# Mutating a minibinder against a COX assembly mitochondrial protein

The binder covers a mostly helical surface of the target, a COX assembly mitochondrial protein from the indigoferoid/millettioid clade of legumes. Leucine, valine and methionine side chains form a hydrophobic stretch there, bordered by arginines and glutamines. The binder, a 94-residue helical protein, meets it chiefly through its third, fourth and fifth helices. All structures and changes in binding described here are computed predictions, not measurements.

Target sequence: MRREDTCERVEKALRECHQRVPPGPSRNSACRHLNQALAMCLVSLACPEESEAVRTLCSTAGTALKRHQCQQAQLSLSRCLSSHQTIP

Starting binder: SKEEKKEKKEIKKIAKKMKKIAKKADLSKEEKKEAIKAIDKLAKSPPGAALLKFLYSLMVKKGIPSIAILLMLQELAASDGGNPLAFLVKLFSN

Here is the predicted structure of the unmutated complex.
């Protein structure tokens, strides 16, 4: 199964959640996990190595070295996202 | 610099287009208001602007439903301090 297929399944689930829950604050709360899952899926699809580095290096509270490595991973993810374009 | 001015113009255009889509979306009045706030907030910082460009390209090029993207914007902009990377880090770290 390709990663694009996985994100499509999350997106479909989010749309179904939106159709099931009427507009308003209830919908934000009810569908929040799917919003978050879709964001993670799409960012991971676009920037897989940078996302994994963030997950690994930022997952624990730690030393000054670990915090520096986490900051560098965040900058790398930001650079990847800013360079990302969909081309026709 | 010339490159910075060009990028700011591009982000401003993208934000304007995304707000126009949000105003027409099948969202409640409150959801539309929050989406517009989120777009403006994200456009102010370089990391937020990078996310806006990325999300807009998904709306236009990949055909992901506008409602899904507009709701994601609200989550990304709701992060404290207005840094959407901090929010994504939190999600990836959990």
């Amino acid at each position: 199964m390709r990663r694009e297929d996985t994100c499509e399944r999350v997106e479909k689930a989010l749309r179904e959640c939106h159709q099931r829950v009427p507009p308003g604050p209830s919908r934000n709360s009810a569908c929040r996990h799917l919003n978050q899952a879709l964001a993670m899926c799409l960012v991971s699809l676009a920037c897989p190595e940078e996302s994994e580095a963030v997950r690994t290096l930022c997952s624990t509270a730690g030393t000054a070295l670990k915090r520096h490595q986490c900051q560098q991973a965040q900058l790398s993810l930001s650079r990847c996202l800013s360079s990302h374009q969909t081309i026709p | 610099s010339k490159e910075e001015k060009k990028e700011k113009k591009e982000i401003k255009k993208i934000a304007k287009k995304m707000k126009k889509i949000a105003k027409k979306a099948d969202l409640s009045k409150e959801e539309k208001k929050e989406a517009i706030k989120a777009i403006d907030k994200l456009a102010k910082s370089p990391p937020g602007a990078a996310l806006l460009k990325f999300l807009y390209s998904l709306m236009v090029k990949k055909g992901i439903p506008s409602i899904a993207i507009l709701l994601m914007l609200q989550e990304l902009a709701a992060s404290d301090g207005g840094n959407p990377l901090a929010f994504l880090v939190k999600l990836f770290s959990n």

Each round mutates the running best, initially the starting binder. Mutated residues belong to the binder, and the residues they touch belong to the target.

## Round 1: D26E, L27M, L51E and F54Y

Binder Phe54 rests against target Leu42, Ala46 and Leu81, and Leu51 also meets Leu81, while Asp26 and Leu27 graze Arg27. In predicted binding, these mutations are a step backward from the running best. No reliable complex emerges. A carboxylate and a hydroxyl may be costly to bury in this hydrophobic patch.

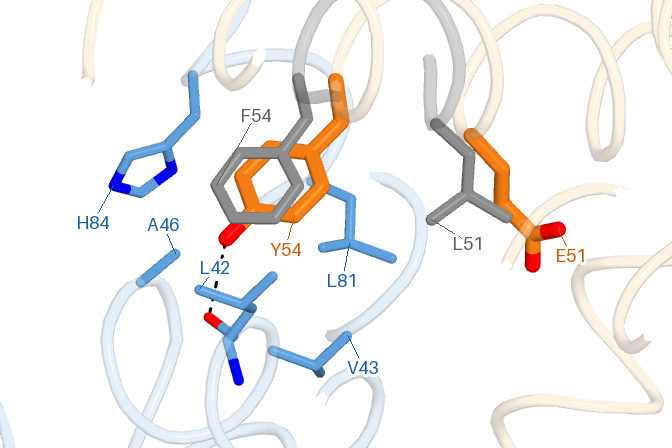
F54Y and L51E near target Leu42, Ala46 and Leu81, with old side chains gray, new ones orange and target residues blue. The close-ups each come from a single predicted structure, whose polar contacts are dashed; a bond that most other predictions lack is treated as absent in the text.

## Round 2: F54N and S57Q

F54N replaces the same helix 3 ring, and S57Q lengthens a serine that brushes target Thr86. The pair's predicted affinity trails that of the running best. The binder's placement becomes uncertain, plausibly because a small amide cannot cover the leucines as phenylalanine does.

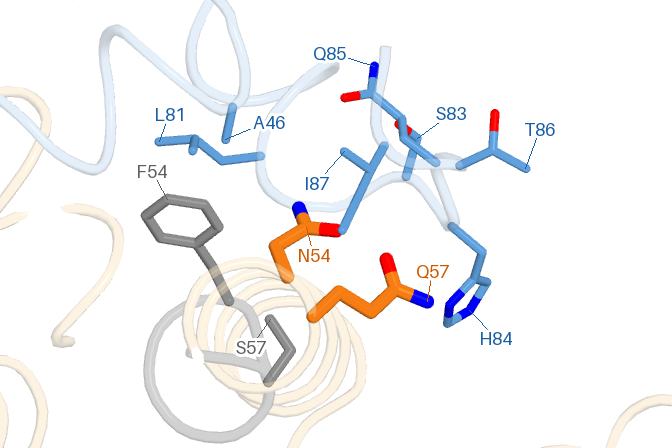
F54N and S57Q near target Ala46, Leu81 and Thr86.

## Round 3: S28M, F54I, Q74H and L91Q

Besides Phe54, this round changes Leu91, which lies against target Gln36 and Met40, and the peripheral Ser28 and Gln74. Predicted binding moves downward, with no dependable pose. Isoleucine keeps position 54 hydrophobic, so ring shape may matter too, although any of the other mutations could be responsible.

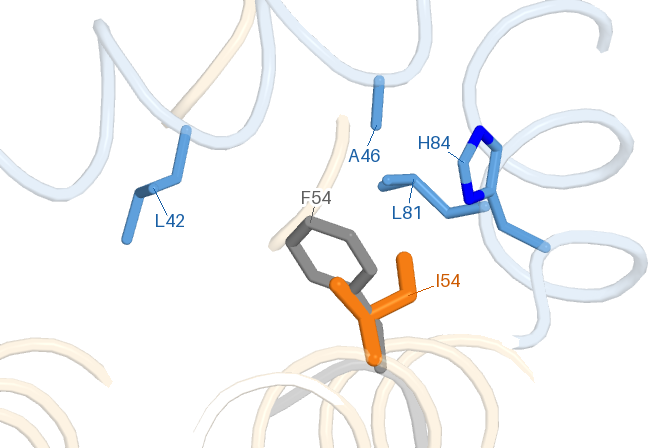
F54I laid onto the earlier pose, near target Leu42, Ala46 and Leu81.

## Round 4: E31W and L91R

Binder Glu31 forms a salt bridge with target Arg27 and a hydrogen bond to the Gly24 backbone, while Leu91 covers Met40. With the running best as the baseline, the pair lowers predicted affinity. The complex is poorly defined. Tryptophan cannot supply the charge pairing, and arginine brings a charge toward methionine.

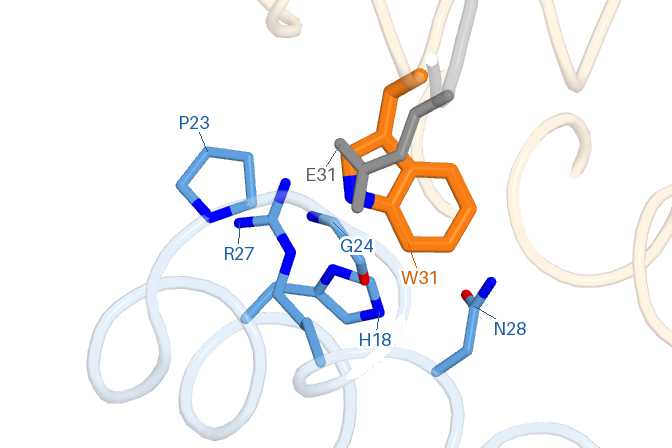
E31W near target Gly24 and Arg27.

## Round 5: E31S and L91M

The same binder positions, facing target Arg27 and Met40, now receive smaller or more conservative replacements. Introduced into the running best, they produce a predicted loss in binding, again without a settled pose. Since methionine resembles leucine, the missing acid at position 31 is the likelier cause.

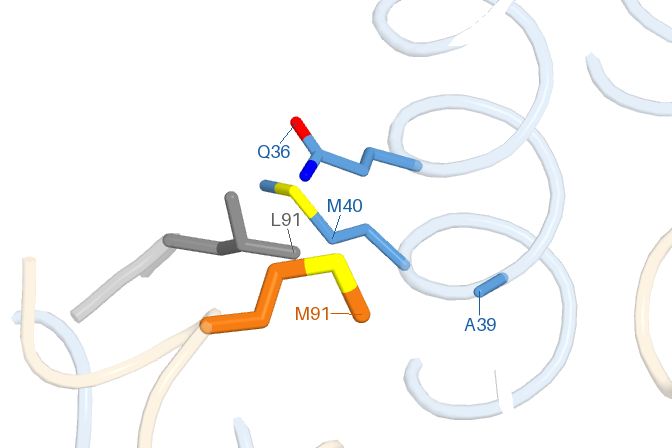
L91M near target Gln36, Ala39 and Met40.

## Round 6: F54V, K62I, I64Q and A68V

Binder Phe54 and Ile64 both touch target Leu42, Ala68 sits against Leu14, and Lys62 skims Thr86. In modelled binding, the set falls behind the running best. No convincing arrangement is found. Hydrophobic cover of Leu42 probably thins, and valine may crowd the space alanine occupied.

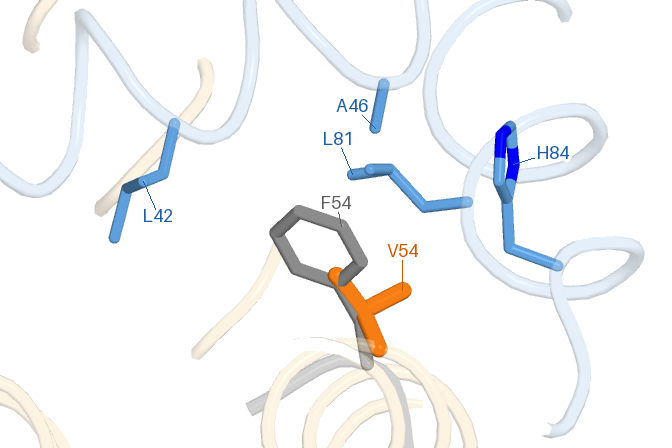
F54V near target Leu42, Ala46 and Leu81.

## Round 7: L27F and E31D

L27F enlarges a loop residue that grazes target His18 and Arg27, and E31D shortens the acid paired with Arg27. The expected affinity roughly equals that of the running best, which stays in place. Phe27 finds no lasting partner, and Asp31 keeps the salt bridge without the Gly24 hydrogen bond. Together with rounds 4 and 5, this suggests that charge matters more than length at position 31.

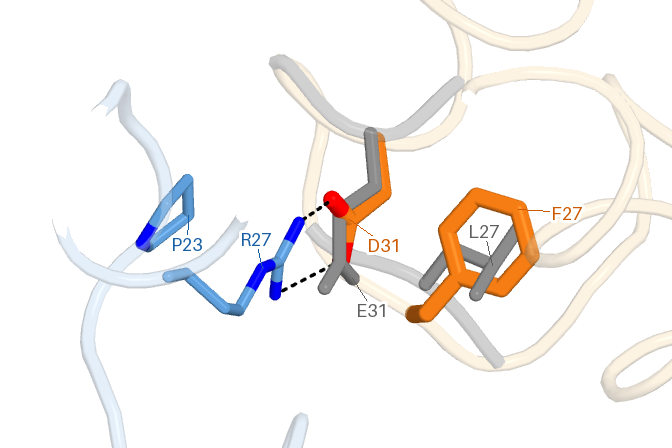
E31D and L27F near target Pro23 and Arg27, with the old binder laid onto the new pose.

## Round 8: D26H, L58M, K62T and L91T

Binder Leu58 contacts target Leu42, and Leu91 contacts Gln36 and Met40; Asp26 and Lys62 touch the target only lightly. Predicted binding shows no clear direction, and the mutations are not kept. Thr91 still reaches Met40, whereas Met58 only brushes Leu42 and Leu45. A new hydrogen bond from binder Ser57 to the target's His84 backbone may offset the looser packing.

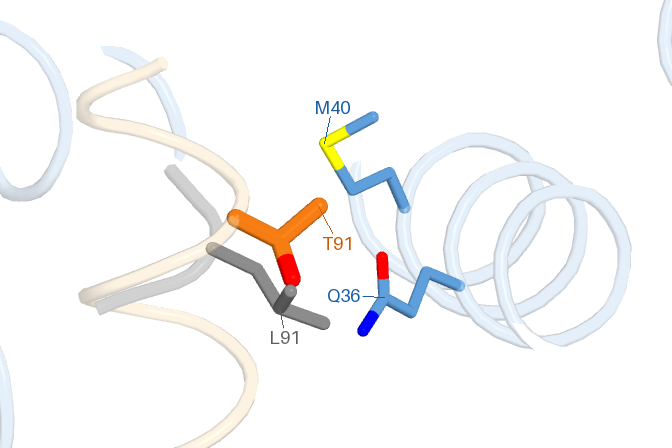
L91T near target Gln36 and Met40.

## Round 9: E75M and V89M

Binder Glu75 forms a salt bridge with target Arg32, and Val89 nestles among Val54, Cys58 and Gln74. The pair keeps predicted affinity near baseline and is not adopted. Met75 makes no stable contact, while Met89 retains Cys58 and Gln74. The Arg32 bridge appears dispensable, though new bridges from binder Asp26 to target Arg27 and binder Lys62 to target Glu11 may compensate.

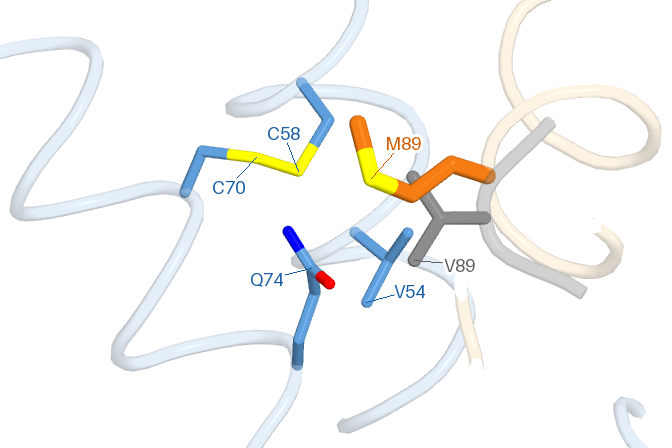
V89M near target Val54, Cys58 and Gln74.

## Round 10: E10K and I67A

Glu10, in helix 1, has no regular partner, and Ile67, in helix 4, leans on target His18. Introduced together, the mutations produce a predicted gain in binding, and both enter the running best. Lys10 just reaches Gln85, and Ala67 grazes His18 and Arg27. Binder Asp26 gains a salt bridge with target Arg27, and binder Lys53 a hydrogen bond to the target's Ser82 backbone. The benefit may therefore be indirect, through slightly different seating.

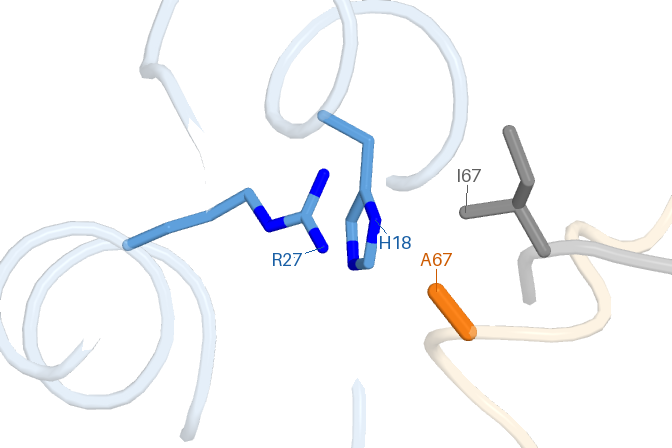
I67A near target His18 and Arg27.

## Round 11: K10T, L51N, I64V and S93R

Binder Ser93 hydrogen-bonds to the target's Cys58 backbone and touches Ser59. Ile64 now meets Glu11, while Lys10 and Leu51 skim Gln85 and Leu81, respectively. In predicted binding, this set is a long step backward, and no trustworthy pose remains. Arginine may be too bulky for the serine's site, and asparagine too polar beside Leu81, but their effects cannot be separated.

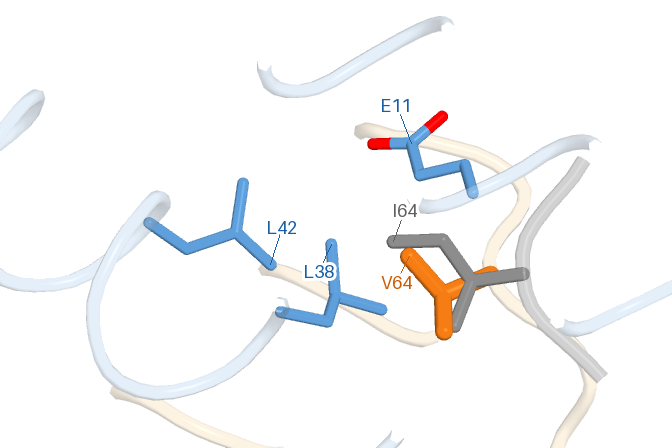
I64V laid onto the earlier pose, near target Glu11, Leu38 and Leu42.

## Round 12: L71W and E75R

In helix 4, Leu71 lightly contacts target His18, Asn28 and Asn35, and Glu75 now only brushes Arg32 and Gln36. The pair's computed affinity falls short of the running best's. The docking is uncertain; tryptophan may not fit, and Arg75 would face the like charge of target Arg32.

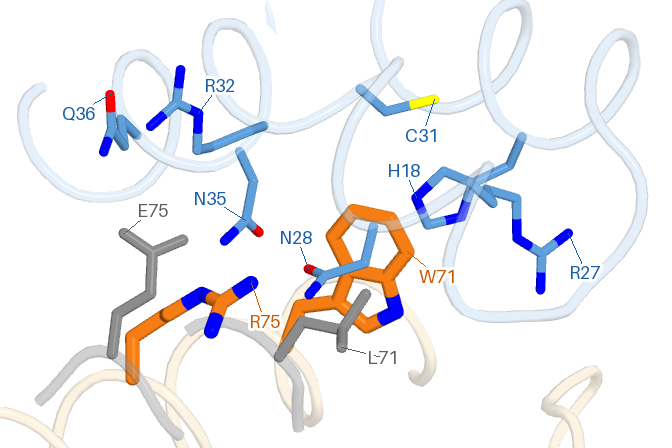
L71W and E75R near target His18, Arg32 and Asn35.

## Round 13: L70R and E75G

Binder Leu70 has no persistent contact, and Glu75 lies near target Arg32 and Gln36. The predicted trend in binding is downward. The binder shifts, placing Arg70 against target Leu14 and close to Arg15, while Gly75 holds no contact and binder Asp26 loses its bonds to target Arg27. Charge repulsion and a helix loosened by glycine are both plausible causes.

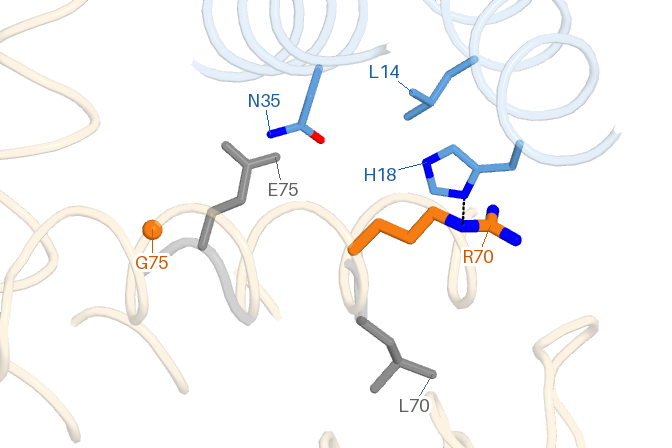
L70R and E75G near target Leu14, His18 and Asn35, with the old binder laid onto the new pose.

## Round 14: E7R, L58M, N83L and V89I

Binder Asn83 hydrogen-bonds to target Gln74, which Val89 also touches along with Val54 and Cys58. Leu58 meets Leu42, and Glu7 grazes Ser82. Against the running best, these mutations reduce expected affinity and leave the pose unresolved. Earlier rounds tolerate L58M and methionine at position 89, so suspicion falls on the hydrogen bond that Leu83 cannot make.

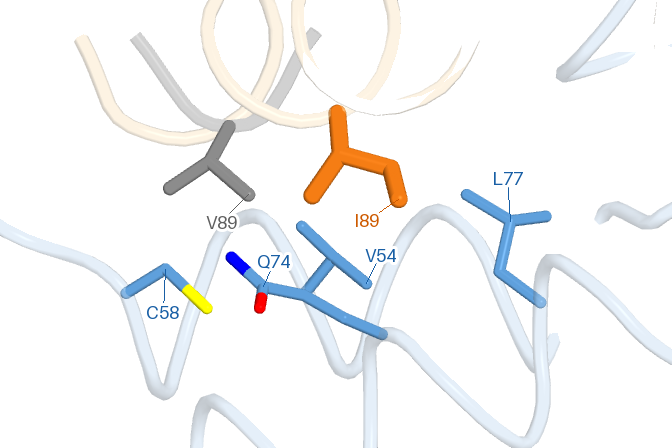
V89I near target Val54, Cys58 and Gln74.

## Round 15: L27M, V60M, M72V and N83Q

Binder Met72 spans target Asn35, Leu38 and Ala39, and Asn83 bonds to Gln74; Leu27 and Val60 make little or no contact. The set produces a predicted loss in binding. Val72 no longer reaches Asn35, and Gln83 and both new methionines lack stable partners. Side-chain length probably matters at positions 72 and 83, since even another amide misses target Gln74.

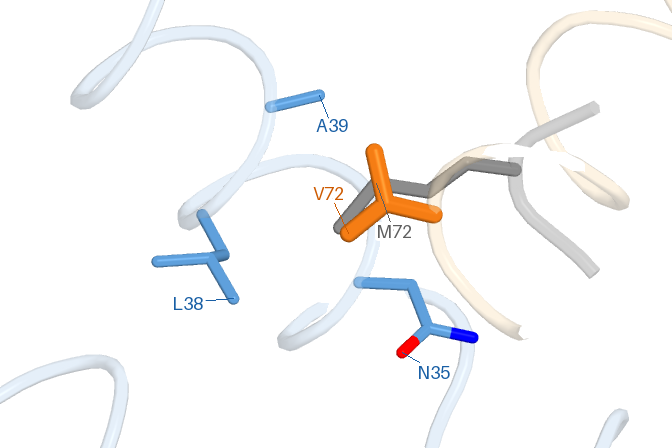
M72V near target Asn35, Leu38 and Ala39.

## Round 16: I64F and L91F

Phenylalanine replaces both Ile64, beside target Glu11, and Leu91, against Gln36 and Met40. In modelled binding, the pair is a setback from the running best. No well-defined complex forms, perhaps because one or both sites lack room for a rigid ring.

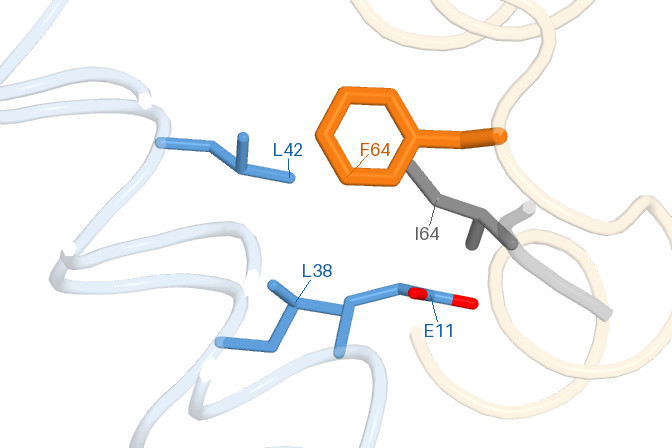
I64F near target Glu11, Leu38 and Leu42.

## Round 17: D26N and F92R

Binder Asp26 holds target Arg27 through a salt bridge and a backbone hydrogen bond. Phe92 sits among Met40, Val43, Ser51, Val54 and Arg55. The pair's predicted affinity trails that of the running best. Asn26 only grazes Pro23 and Arg27, and Arg92 keeps just Arg55, a like charge; binder Ser93 also loses its contacts. Because round 8 tolerates losing the acid at position 26, albeit before its bridge forms, the vacated pocket seems the likelier cause.

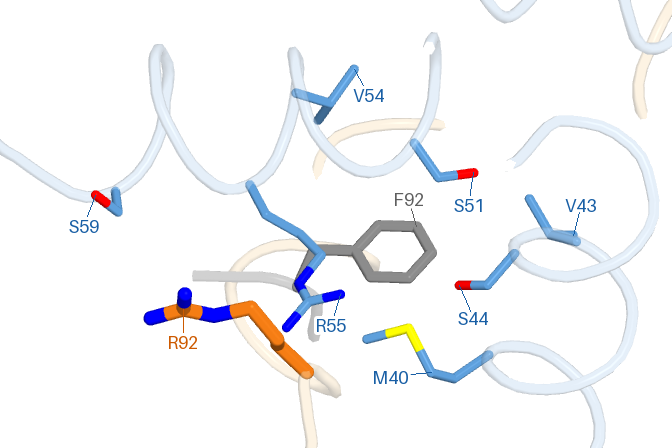
F92R near target Met40, Val43, Val54 and Arg55.

## Round 18: P47Q, K53G, I64V and L76F

Binder Pro47 skims target Ser78, Lys53 hydrogen-bonds to the Ser82 backbone, Ile64 touches Glu11, and Leu76 has no regular partner. Predicted binding moves sharply upward, and all four mutations join the running best. Gln47, Gly53 and Val64 make only light contacts, and Phe76 none that lasts. However, binder Lys13, Ile14 and Lys17 now pack against the target's terminal Pro88. Removing the Lys53 side chain may let that tail settle against helix 1, though no mutation is tested alone. I64V also appears in round 11, with the opposite result.

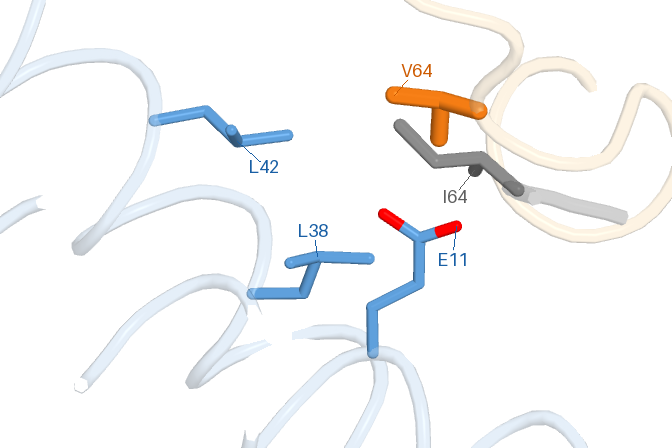
I64V near target Glu11, Leu38 and Leu42.

## Round 19: K10A and E75Q

Binder Lys10 now hydrogen-bonds to target Gln85, and Glu75 pairs with Arg32 and hydrogen-bonds to Gln36. With the running best as the baseline, the mutations raise predicted affinity, and both are kept. Ala10 brushes Ile87 and Pro88, and Gln75 retains the Gln36 bond without the salt bridge. Alanine may better accommodate the tail, and a neutral amide may be cheaper to bury, but the contacts alone do not explain the gain.

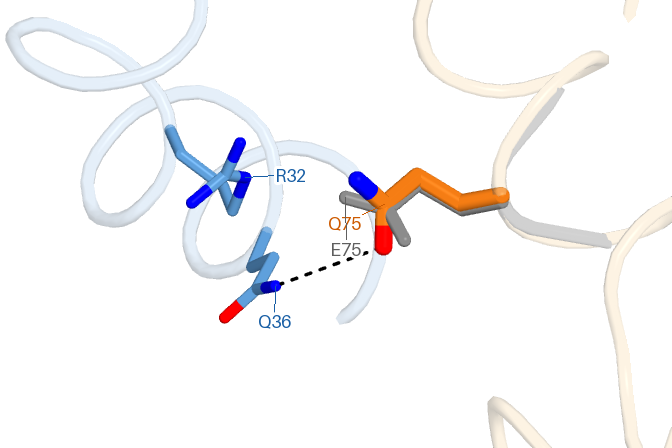
E75Q near target Arg32 and Gln36.

## The combined mutations: E10A, P47Q, K53G, I64V, I67A, E75Q and L76F

The design from round 19 is the best overall. It has a confidently modelled interface and is predicted to bind far better than the starting binder.

Final binder: SKEEKKEKKAIKKIAKKMKKIAKKADLSKEEKKEAIKAIDKLAKSPQGAALLGFLYSLMVKKGVPSAAILLMLQQFAASDGGNPLAFLVKLFSN

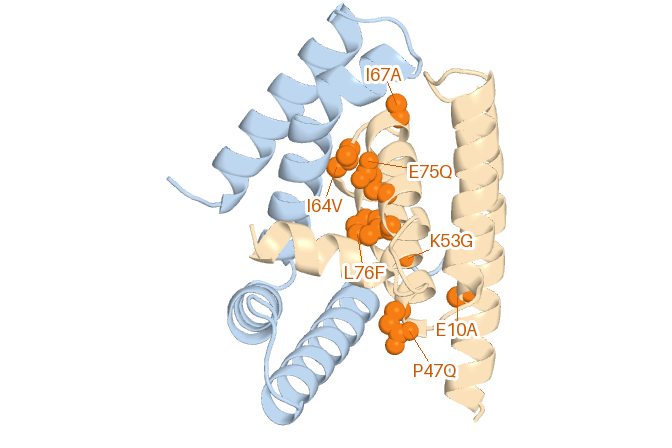
The final complex, with the target pale blue, the binder pale orange and side chains that differ from the start as orange spheres.

The predictions favor keeping a hydrophobic center. Binder Phe54 lies against target Val43, Ala46, Leu81 and His84, flanked by Leu51 and Leu58, and every variant replacing it fares worse, though always with other mutations present. Binder Phe92 fills the site formed by target Met40, Val43, Ser51 and Arg55, supported by Leu88, Val89 and Leu91 of the same helix. Position 72 appears to need methionine's reach across target Asn35, Leu38 and Ala39.

Around this center, the predictions favor acids at binder positions 26 and 31 near target Arg27, although only Asp26 retains a salt bridge in the final model. They also favor Asn83 opposite target Gln74, Gln75 opposite target Gln36, and Ser57 bonded to the target's His84 backbone. Small residues at binder positions 10, 53, 64 and 67 accompany the gains, as does packing of helix 1 against target Pro88.

The changes to avoid, as far as these combined mutations reveal, are polar replacements at binder positions 51 and 54, large rings at 64, 71 and 91, and arginines facing the target's Arg15, Arg32 or Arg55.